Mutations in a minibinder designed against an Enterococcus toxin

Target, an Enterococcus toxin or possibly one domain of it: MDFISKELYFEAFNLSNELIKEVAYYSLENIQQVKCFDIEKYVKEVEDVEFVEYTFQKQLRRRMLGSTSKVYNEVIITTNKELMLERKNFTKMHEVTHYYIDIPKINSNTHTFSDMILENSYFPEE

Starting binder: SVFLSDEERERLIRLIEAVMSSSKNEEFRSFARRLLKRIRGREISEDSEREIFFLILMMYLFRNDEFE

Co-folded model of the target and the binder:
């Protein structure tokens, strides 16, 4: 019967709403006009998170999408340079969730959350 | 209660379905379908907080048509 903790749901909901409000104020936008770039800019400039792109080495039947890394007091979000813009933006927002939810829970000095996909399961053949 | 009521869960499902049906982004649609399947199946996920956070964030962005 149990699936979604009410506490976790409300925390996630509140975190999302507060993030959007803060981004809107920082960007001088209405909350209805906040875009992926505005969130990225806020996380870069206010949270001091570095965003980088580079080409990951290809693996058989897998594509590396992005990662979120803690290196001591620094957080680095990495996105695969070869992704199309819409997919980069989707990936960046996914990695932002690691920053807000997962990174605060890490006790070690370094940790990486890596996100990759099987080609056929995420990007249907064209 | 400790968990979402059936009514709250159904409202969440309806919200996800509405946003998904209006979205052109196939990555979001695929994510949303997988999440709906788990919500309807009452399956527990260790990543539920992050997934709900991501869902709400993306629903907000897709309402604003921000993927180009």
């Amino acid at each position: 019967m149990d699936f979604i903790s009410k506490e976790l749901y409300f925390e996630a909901f509140n975190l999302s709403n507060e993030l959007i409000k803060e981004v809107a104020y920082y960007s001088l936008e209405n909350i209805q006009q906040v875009k992926c770039f505005d969130i990225e800019k806020y996380v870069k400039e206010v949270e001091d998170v570095e965003f980088v792109e580079y080409t990951f080495q290809k693996q058989l039947r897998r594509r590396m999408l992005g990662s979120t890394s803690k290196v001591y007091n620094e957080v680095i979000i990495t996105t695969n340079k070869e992704l199309m813009l819409e997919r980069k933006n989707f990936t960046k927002m996914h990695e932002v969730t690691h920053y807000y939810i997962d990174i605060p829970k890490i006790n070690s000095n370094t940790h990486t959350f890596s996100d990759m996909i099987l080609e056929n399961s995420y990007f249907p053949e064209e | 209660s400790v968990f979402l009521s059936d009514e709250e869960r159904e409202r969440l499902i309806r919200l996800i379905e509405a946003v998904m049906s209006s979205s052109k982004n196939e990555e979001f649609r695929s994510f949303a379908r997988r999440l709906l399947k788990r919500i309807r199946g009452r399956e527990i996920s260790e990543d539920s907080e992050r997934e709900i956070f991501f869902l709400i964030l993306m629903m907000y962005l897709f309402r604003n048509d921000e993927f180009e």

The site was a largely hydrophobic helical face of the target, bordered by loops and charged residues. The binder's third helix lay along it, with its first two helices and loops reaching the edges. All structures and binding outcomes were computed, and none was checked by experiment. Each trial mutated the best binder so far, called the parent sequence.

Trial 1. Glu43→Leu/Glu49→Val/Glu66→Gln/Phe67→Leu changed helix 3 and the adjoining loops. Glu43 had grazed target Phe3, Glu49 had paired with target Lys105, Glu66 had touched target Lys35, and Phe67 had rested on target Cys36, Glu86, Asn89 and Phe90. The complex was predicted to be less tight than the parent's. Val49 exchanged the salt bridge for contact with target Ala12, and Leu67 scarcely reached its partners. Looser packing may have contributed, but no mutation was isolated.

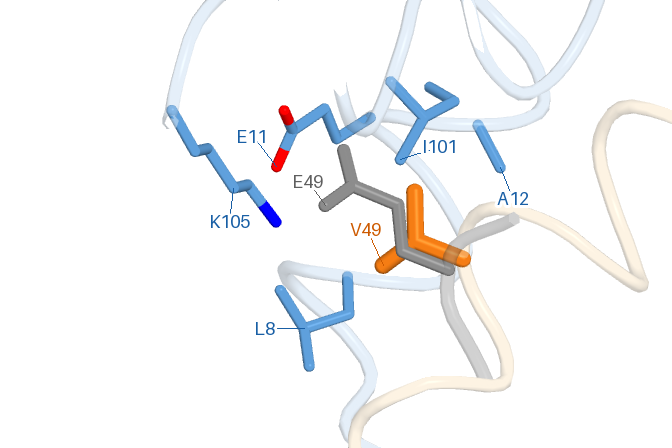
Glu49→Val near target Leu8, Ala12 and Lys105, with old side chains gray, new ones orange and target residues blue. The close-ups each come from a single predicted structure, whose polar contacts are dashed; a bond that most other predictions lack is treated as absent in the text.

Trial 2. Ile39→Tyr/Leu57→His/Met58→Ile altered helices 2 and 3. The old residues had touched target Phe3 and Ile4, Ile20 and Ile39, and Phe90 and Met93, respectively. Against the target, the variant was predicted to perform far worse, and no reliable pose emerged. A polar histidine among isoleucines was one plausible cause.

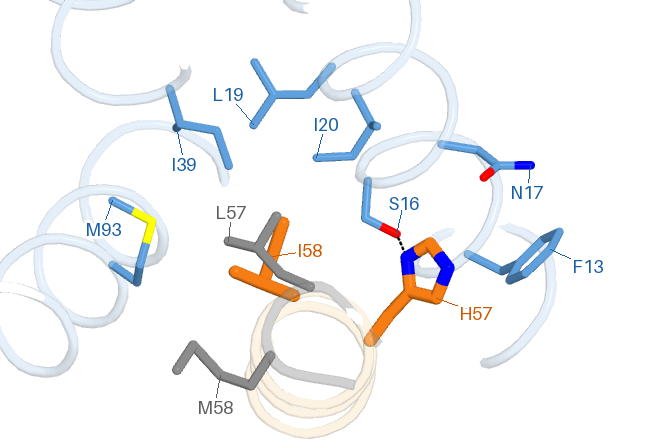
Leu57→His/Met58→Ile near target Ile20, Ile39 and Met93.

Trial 3. Asn25→His replaced a loop residue hydrogen-bonded to target Glu86. Predicted binding improved, and the variant became the parent sequence. His25 kept the bond, while binder Phe28 gained contact with target Phe90, suggesting a better fit at this edge.

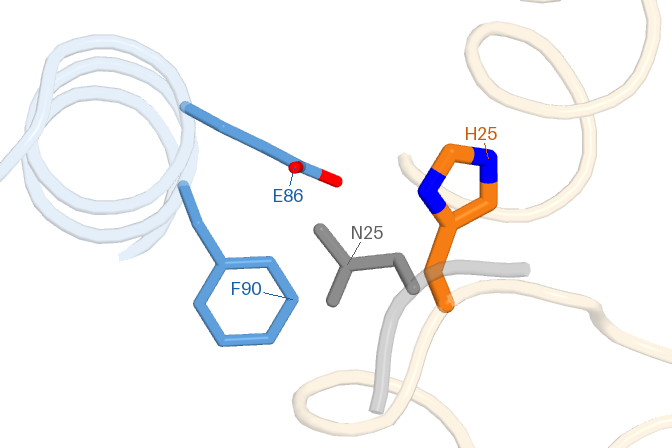
Asn25→His near target Glu86 and Phe90.

Trial 4. Val2→Glu changed a terminal residue whose backbone bonded to that of target Lys6. The modelled complex was far less tight than the parent's. The backbone bond survived, and the contacts did not explain the decline.

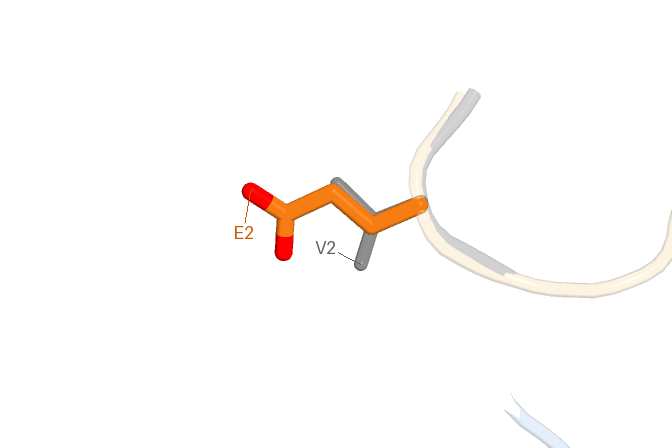
Val2→Glu, with no target residue close enough to be drawn.

Trial 5. Glu27→Asp shortened a helix 2 residue touching target Phe90. The variant was predicted to perform on par with the parent sequence, which was retained. Asp27 added a salt bridge to target Arg87, but binder Leu12 lost target Tyr9. Exposed ion pairs often contribute little because water competes for them.

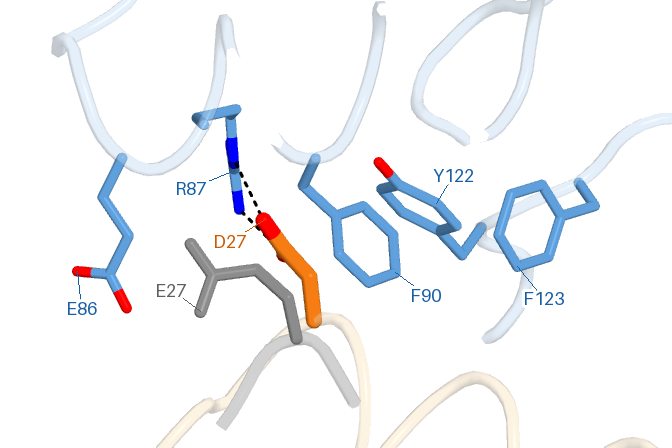
Glu27→Asp near target Arg87 and Phe90.

Trial 6. Arg38→Phe/Glu49→Asp/Phe54→Leu altered helices 2 and 3. Arg38 had brushed target Phe3, Glu49 had paired with target Lys105, and Phe54 had lain against target Phe90, Met93, His94 and Thr97. Computed binding worsened greatly, leaving the binder's placement uncertain. Removing the well-surrounded Phe54 ring was a likely, unproven, contributor.

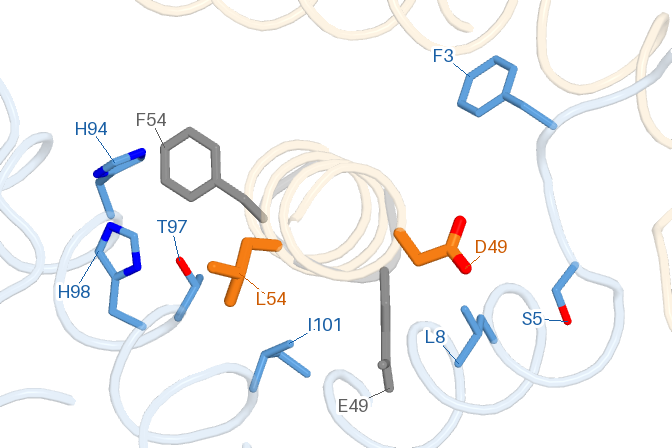
Glu49→Asp/Phe54→Leu laid onto the parent's pose, near target Leu8, His94, Thr97 and Ile101.

Trial 7. Glu27→Tyr/Ile56→Phe/Phe62→Leu/Asp65→Glu spanned helices 2 and 3 and the tail. Glu27 and Phe62 had touched target Phe90, Ile56 had met target Phe13 and Ser16, and Asp65 had lacked a steady partner. The complex was predicted to be tighter, and all four mutations were carried forward. Tyr27 lay against target Arg87 and Phe90, and Phe56 against target Tyr9 and Phe13; Leu62 and Glu65 made no lasting contact. The new rings probably suited their aromatic neighbors, although neither was tested alone.

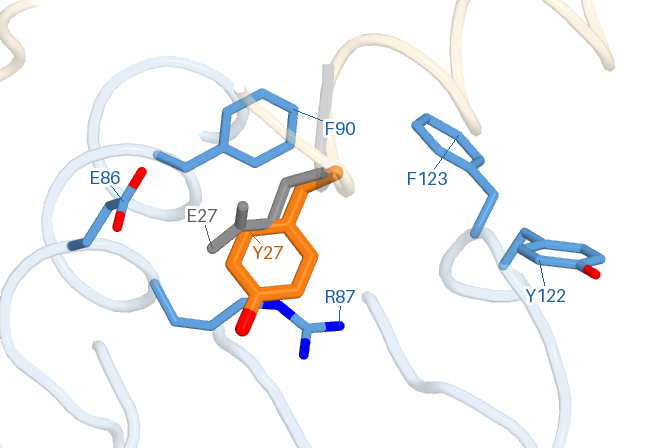
Glu27→Tyr near target Glu86, Arg87 and Phe90.

Trial 8. Arg9→Tyr/Ile39→Ala/Ile44→Glu changed helix 1, helix 2 and the following loop. Arg9 had grazed target Phe3, Ile39 had touched target Ile4, and Ile44 had skimmed target Met1, Asp2 and Ile4. The variant was predicted to outperform the parent sequence and replaced it. Binder Tyr9, Ala39, Leu12 and Leu35 now surrounded target Phe3, and Glu44 met target Met1, although binder Leu4 lost its backbone bond to target Ile4. The small alanine may have made room for the target's ring, but the gain belonged to the set.

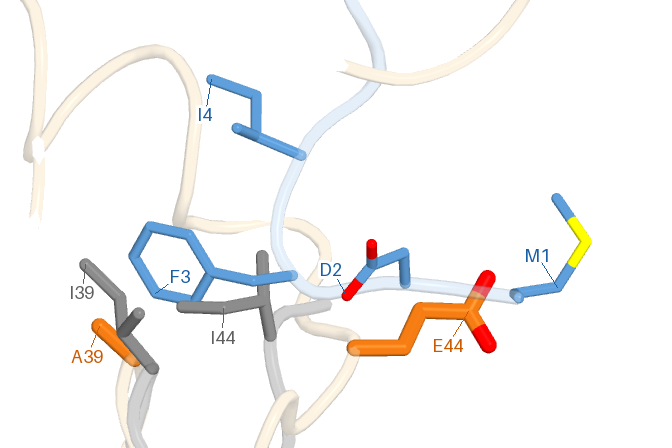
Ile44→Glu/Ile39→Ala near target Met1, Asp2, Phe3 and Ile4.

Trial 9. Glu44→Leu replaced the loop residue touching target Met1. Predicted binding worsened. Leu44 only skimmed target Asp2, Phe3 and Ile4, while binder Tyr9 and Leu12 lost target Phe3. Glutamate therefore seemed to hold the target's N-terminus in a more favorable arrangement than a hydrophobic residue did.

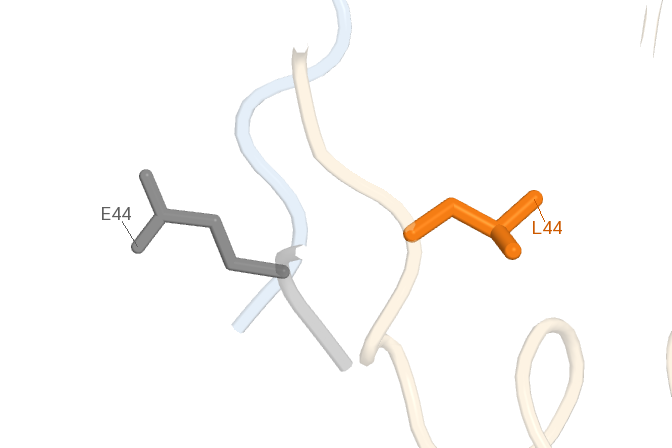
Glu44→Leu, with the old binder laid onto the new pose and no target residue close enough to be drawn.

Trial 10. Leu12→Ile/Arg33→Asp/Arg50→Asn/Arg63→Leu involved every helix and the tail. Leu12 had touched target Phe3 and Tyr9, and Arg33 nothing steadily. Arg50 had bonded to target His94 and Asp102, and Arg63 to the backbone of target Gln32. The modelled complex was far weaker than the parent's. Ile12 lost target Phe3, Asp33 and Leu63 had no steady partners, and Asn50 bonded to target His98 but lost the salt bridge. Removing arginines also made the binder more negative, which may have disfavored this acidic target.

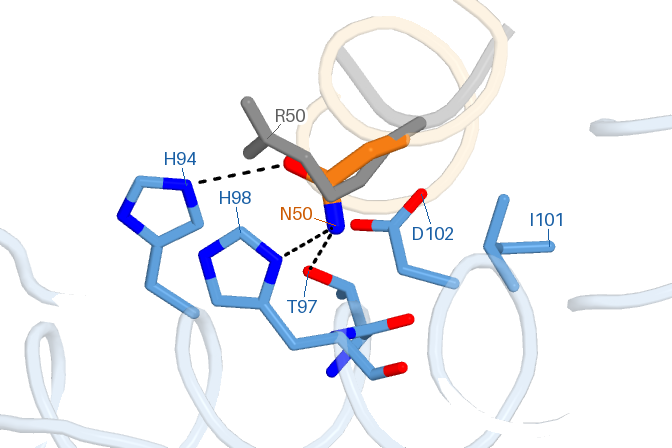
Arg50→Asn near target His94, His98, Ile101 and Asp102.

Trial 11. Leu12→Phe/Phe28→Lys/Phe56→Arg/Glu68→Gln again involved every helix and the tail. Leu12 had met target Phe3 and Tyr9, Phe28 target Phe90, and Phe56 target Tyr9 and Phe13; Glu68 had brushed the region around target Cys36. The variant was predicted to perform far worse and could not be placed reliably. Substituting charges for rings on aromatic patches was a probable cause.

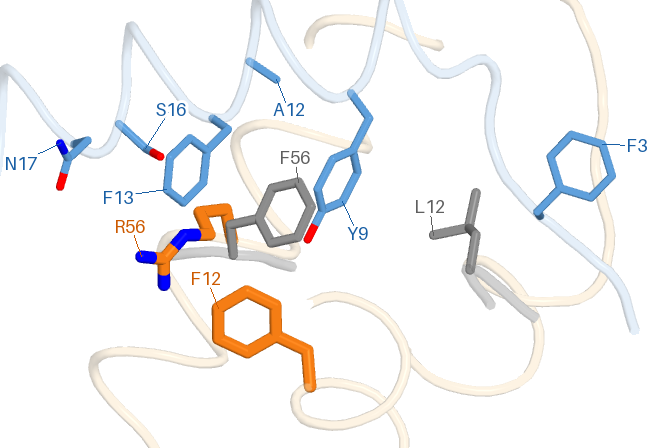
Phe56→Arg/Leu12→Phe near target Phe3, Tyr9 and Phe13.

Trial 12. Arg42→Leu/Glu49→Ile/Ile52→Leu/Glu68→Gln changed helix 3 and its flanking loops. Arg42 and Glu49 had paired with target Asp2 and Lys105, respectively. Ile52 had touched target Phe3, Ile4, Tyr9 and Ala12, while Glu68 had been peripheral. Computed binding fell sharply. Both salt bridges vanished, Leu52 made only glancing contacts, binder Leu12 and Leu35 lost target Phe3, and Glu44 lost target Met1. The grip on the target's N-terminus had apparently loosened.

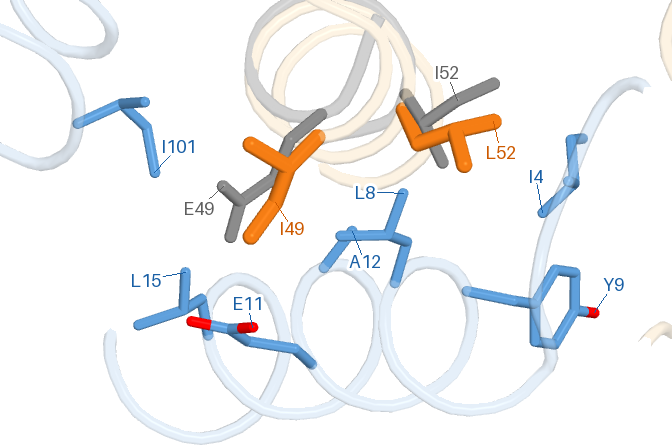
Glu49→Ile/Ile52→Leu near target Ile4, Leu8, Tyr9 and Ala12.

Trial 13. Ser45→Gly/Glu46→Asp/Met58→Phe altered helix 3 and the preceding loop. Ser45 had grazed target Phe3, Glu46 had lacked a steady partner, and Met58 had touched target Phe90 and Met93. The complex was predicted to be far less tight, with no dependable pose. As in trial 2, the flexible methionine may have fitted better than its stiffer replacement, though glycine could also have loosened the loop.

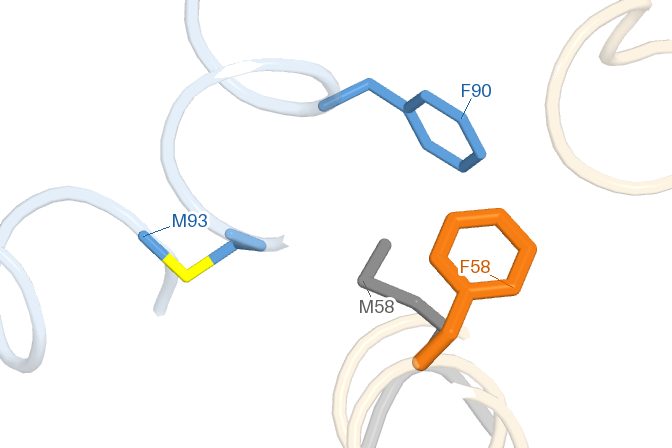
Met58→Phe near target Phe90 and Met93.

Trial 14. Glu49→Ile alone replaced the helix 3 residue that touched target Leu8 and Ile101 and paired with target Lys105 near the like-charged Glu11. Predicted performance matched that of the parent sequence, which was kept. Ile49 lay against target Leu8, Glu11 and Ile101. Relief of repulsion plausibly offset the lost salt bridge.

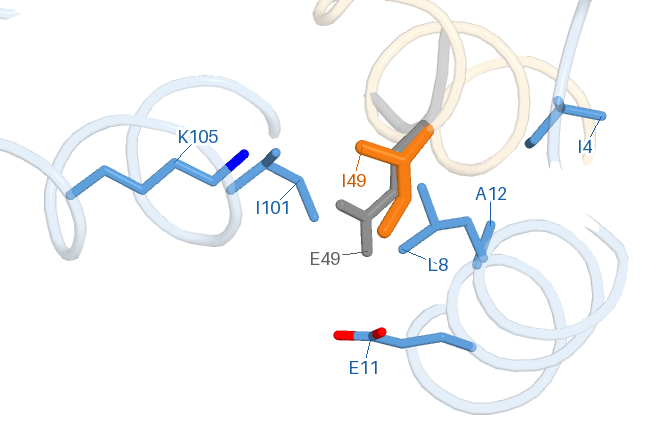
Glu49→Ile near target Leu8, Glu11, Ile101 and Lys105.

Trial 15. Ile52→Leu alone changed the helix 3 residue touching target Phe3, Ile4, Tyr9 and Ala12. Predicted binding held, and the parent sequence stood. Leu52 kept these contacts except Ala12, which binder Phe56 took over. With trial 14, this pointed to Arg42→Leu, Glu68→Gln or a combined effect in trial 12; Arg42's lost salt bridge made it the likelier single cause.

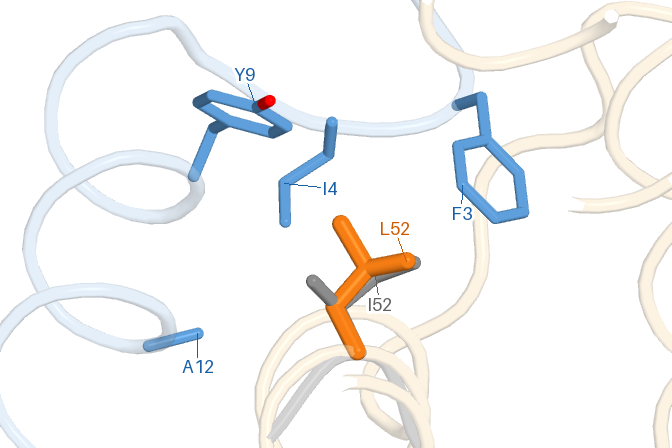
Ile52→Leu near target Phe3, Ile4, Tyr9 and Ala12.

Trial 16. Glu26→Lys/Glu49→Ile/Tyr60→Gln altered helices 2 and 3. Glu26 had lacked a steady partner, Glu49 had paired with target Lys105, and Tyr60 had touched target Ile20 and Val34 and bonded to the backbone of target Ile31. The modelled complex was about as tight as the parent's, and the mutations were not kept. Lys26 brushed target Glu86, and Ile49 behaved as before. Gln60 retained target Ile20 and bonded to target Asn17, perhaps compensating for the tyrosine.

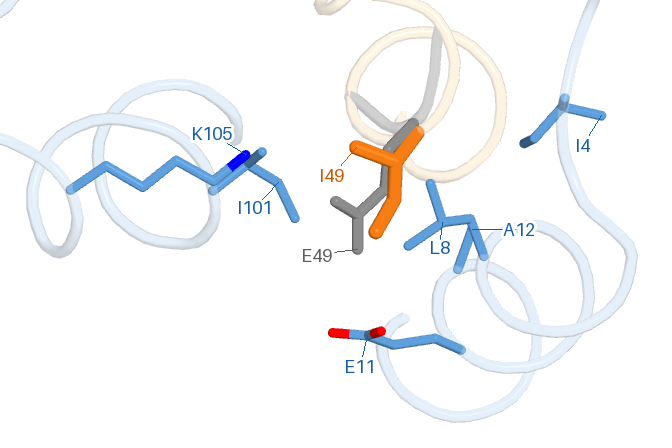
Glu49→Ile near target Leu8, Glu11, Ala12 and Ile101.

Trial 17. Tyr60→Met removed the same ring and its bond to target Ile31. The variant was predicted to perform on par with the parent sequence and was not adopted. Met60 lay against target Ser16, Asn17 and Ile20, suggesting that reaching Ile20 mattered more than the particular side chain.

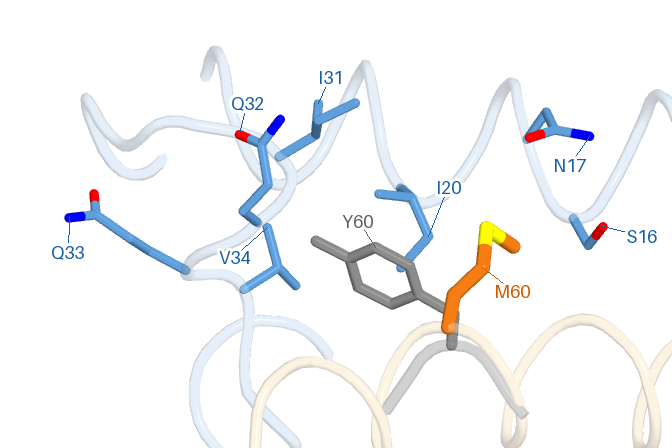
Tyr60→Met near target Ser16, Asn17, Ile20 and Ile31.

The best design came from trial 8 and carried Arg9→Tyr/Asn25→His/Glu27→Tyr/Ile39→Ala/Ile44→Glu/Ile56→Phe/Phe62→Leu/Asp65→Glu. It was predicted to bind far better than the starting binder, with a confidently modelled interface.

Final binder: SVFLSDEEYERLIRLIEAVMSSSKHEYFRSFARRLLKRARGREESEDSEREIFFLFLMMYLLRNEEFE

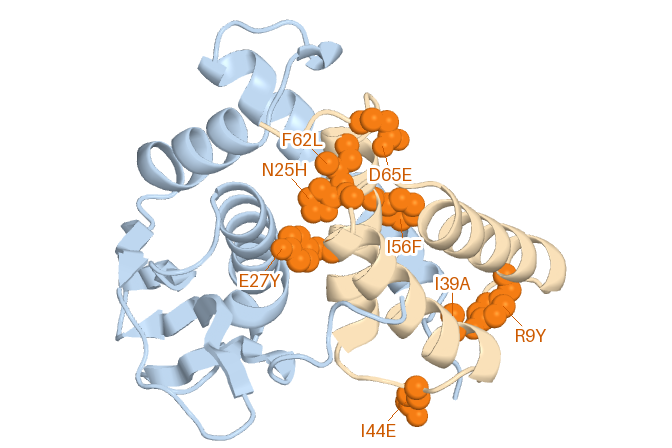
The final complex, with the target pale blue, the binder pale orange and side chains differing from the start as orange spheres.

The predictions favored a hydrophobic face on binder helix 3: rings at 53, 54 and 56, leucines at 57 and 61, and methionine at 58, covering the target from Tyr9 and Phe13 to Phe90, Met93 and Ile101. At one edge, they favored binder His25, Tyr27 and Phe28 around target Glu86 and Phe90. At the other, they favored enclosing target Phe3 with binder Tyr9, Leu12, Leu35 and a small residue at 39, supported by Glu44. Binder Arg42 and Arg50 supplied salt bridges to target Asp2 and Asp102. Binder positions 49 and 52 tolerated isoleucine and leucine, respectively, and position 60 accepted methionine or glutamine.

The predictions disfavored glutamate at binder position 2 and leucine at 44, each tested alone. On evidence from combined mutations only, they also argued against polar or charged residues at 28, 56 and 57, shrinking Phe54, replacing Leu12 or Met58, and removing the salt-bridging arginines.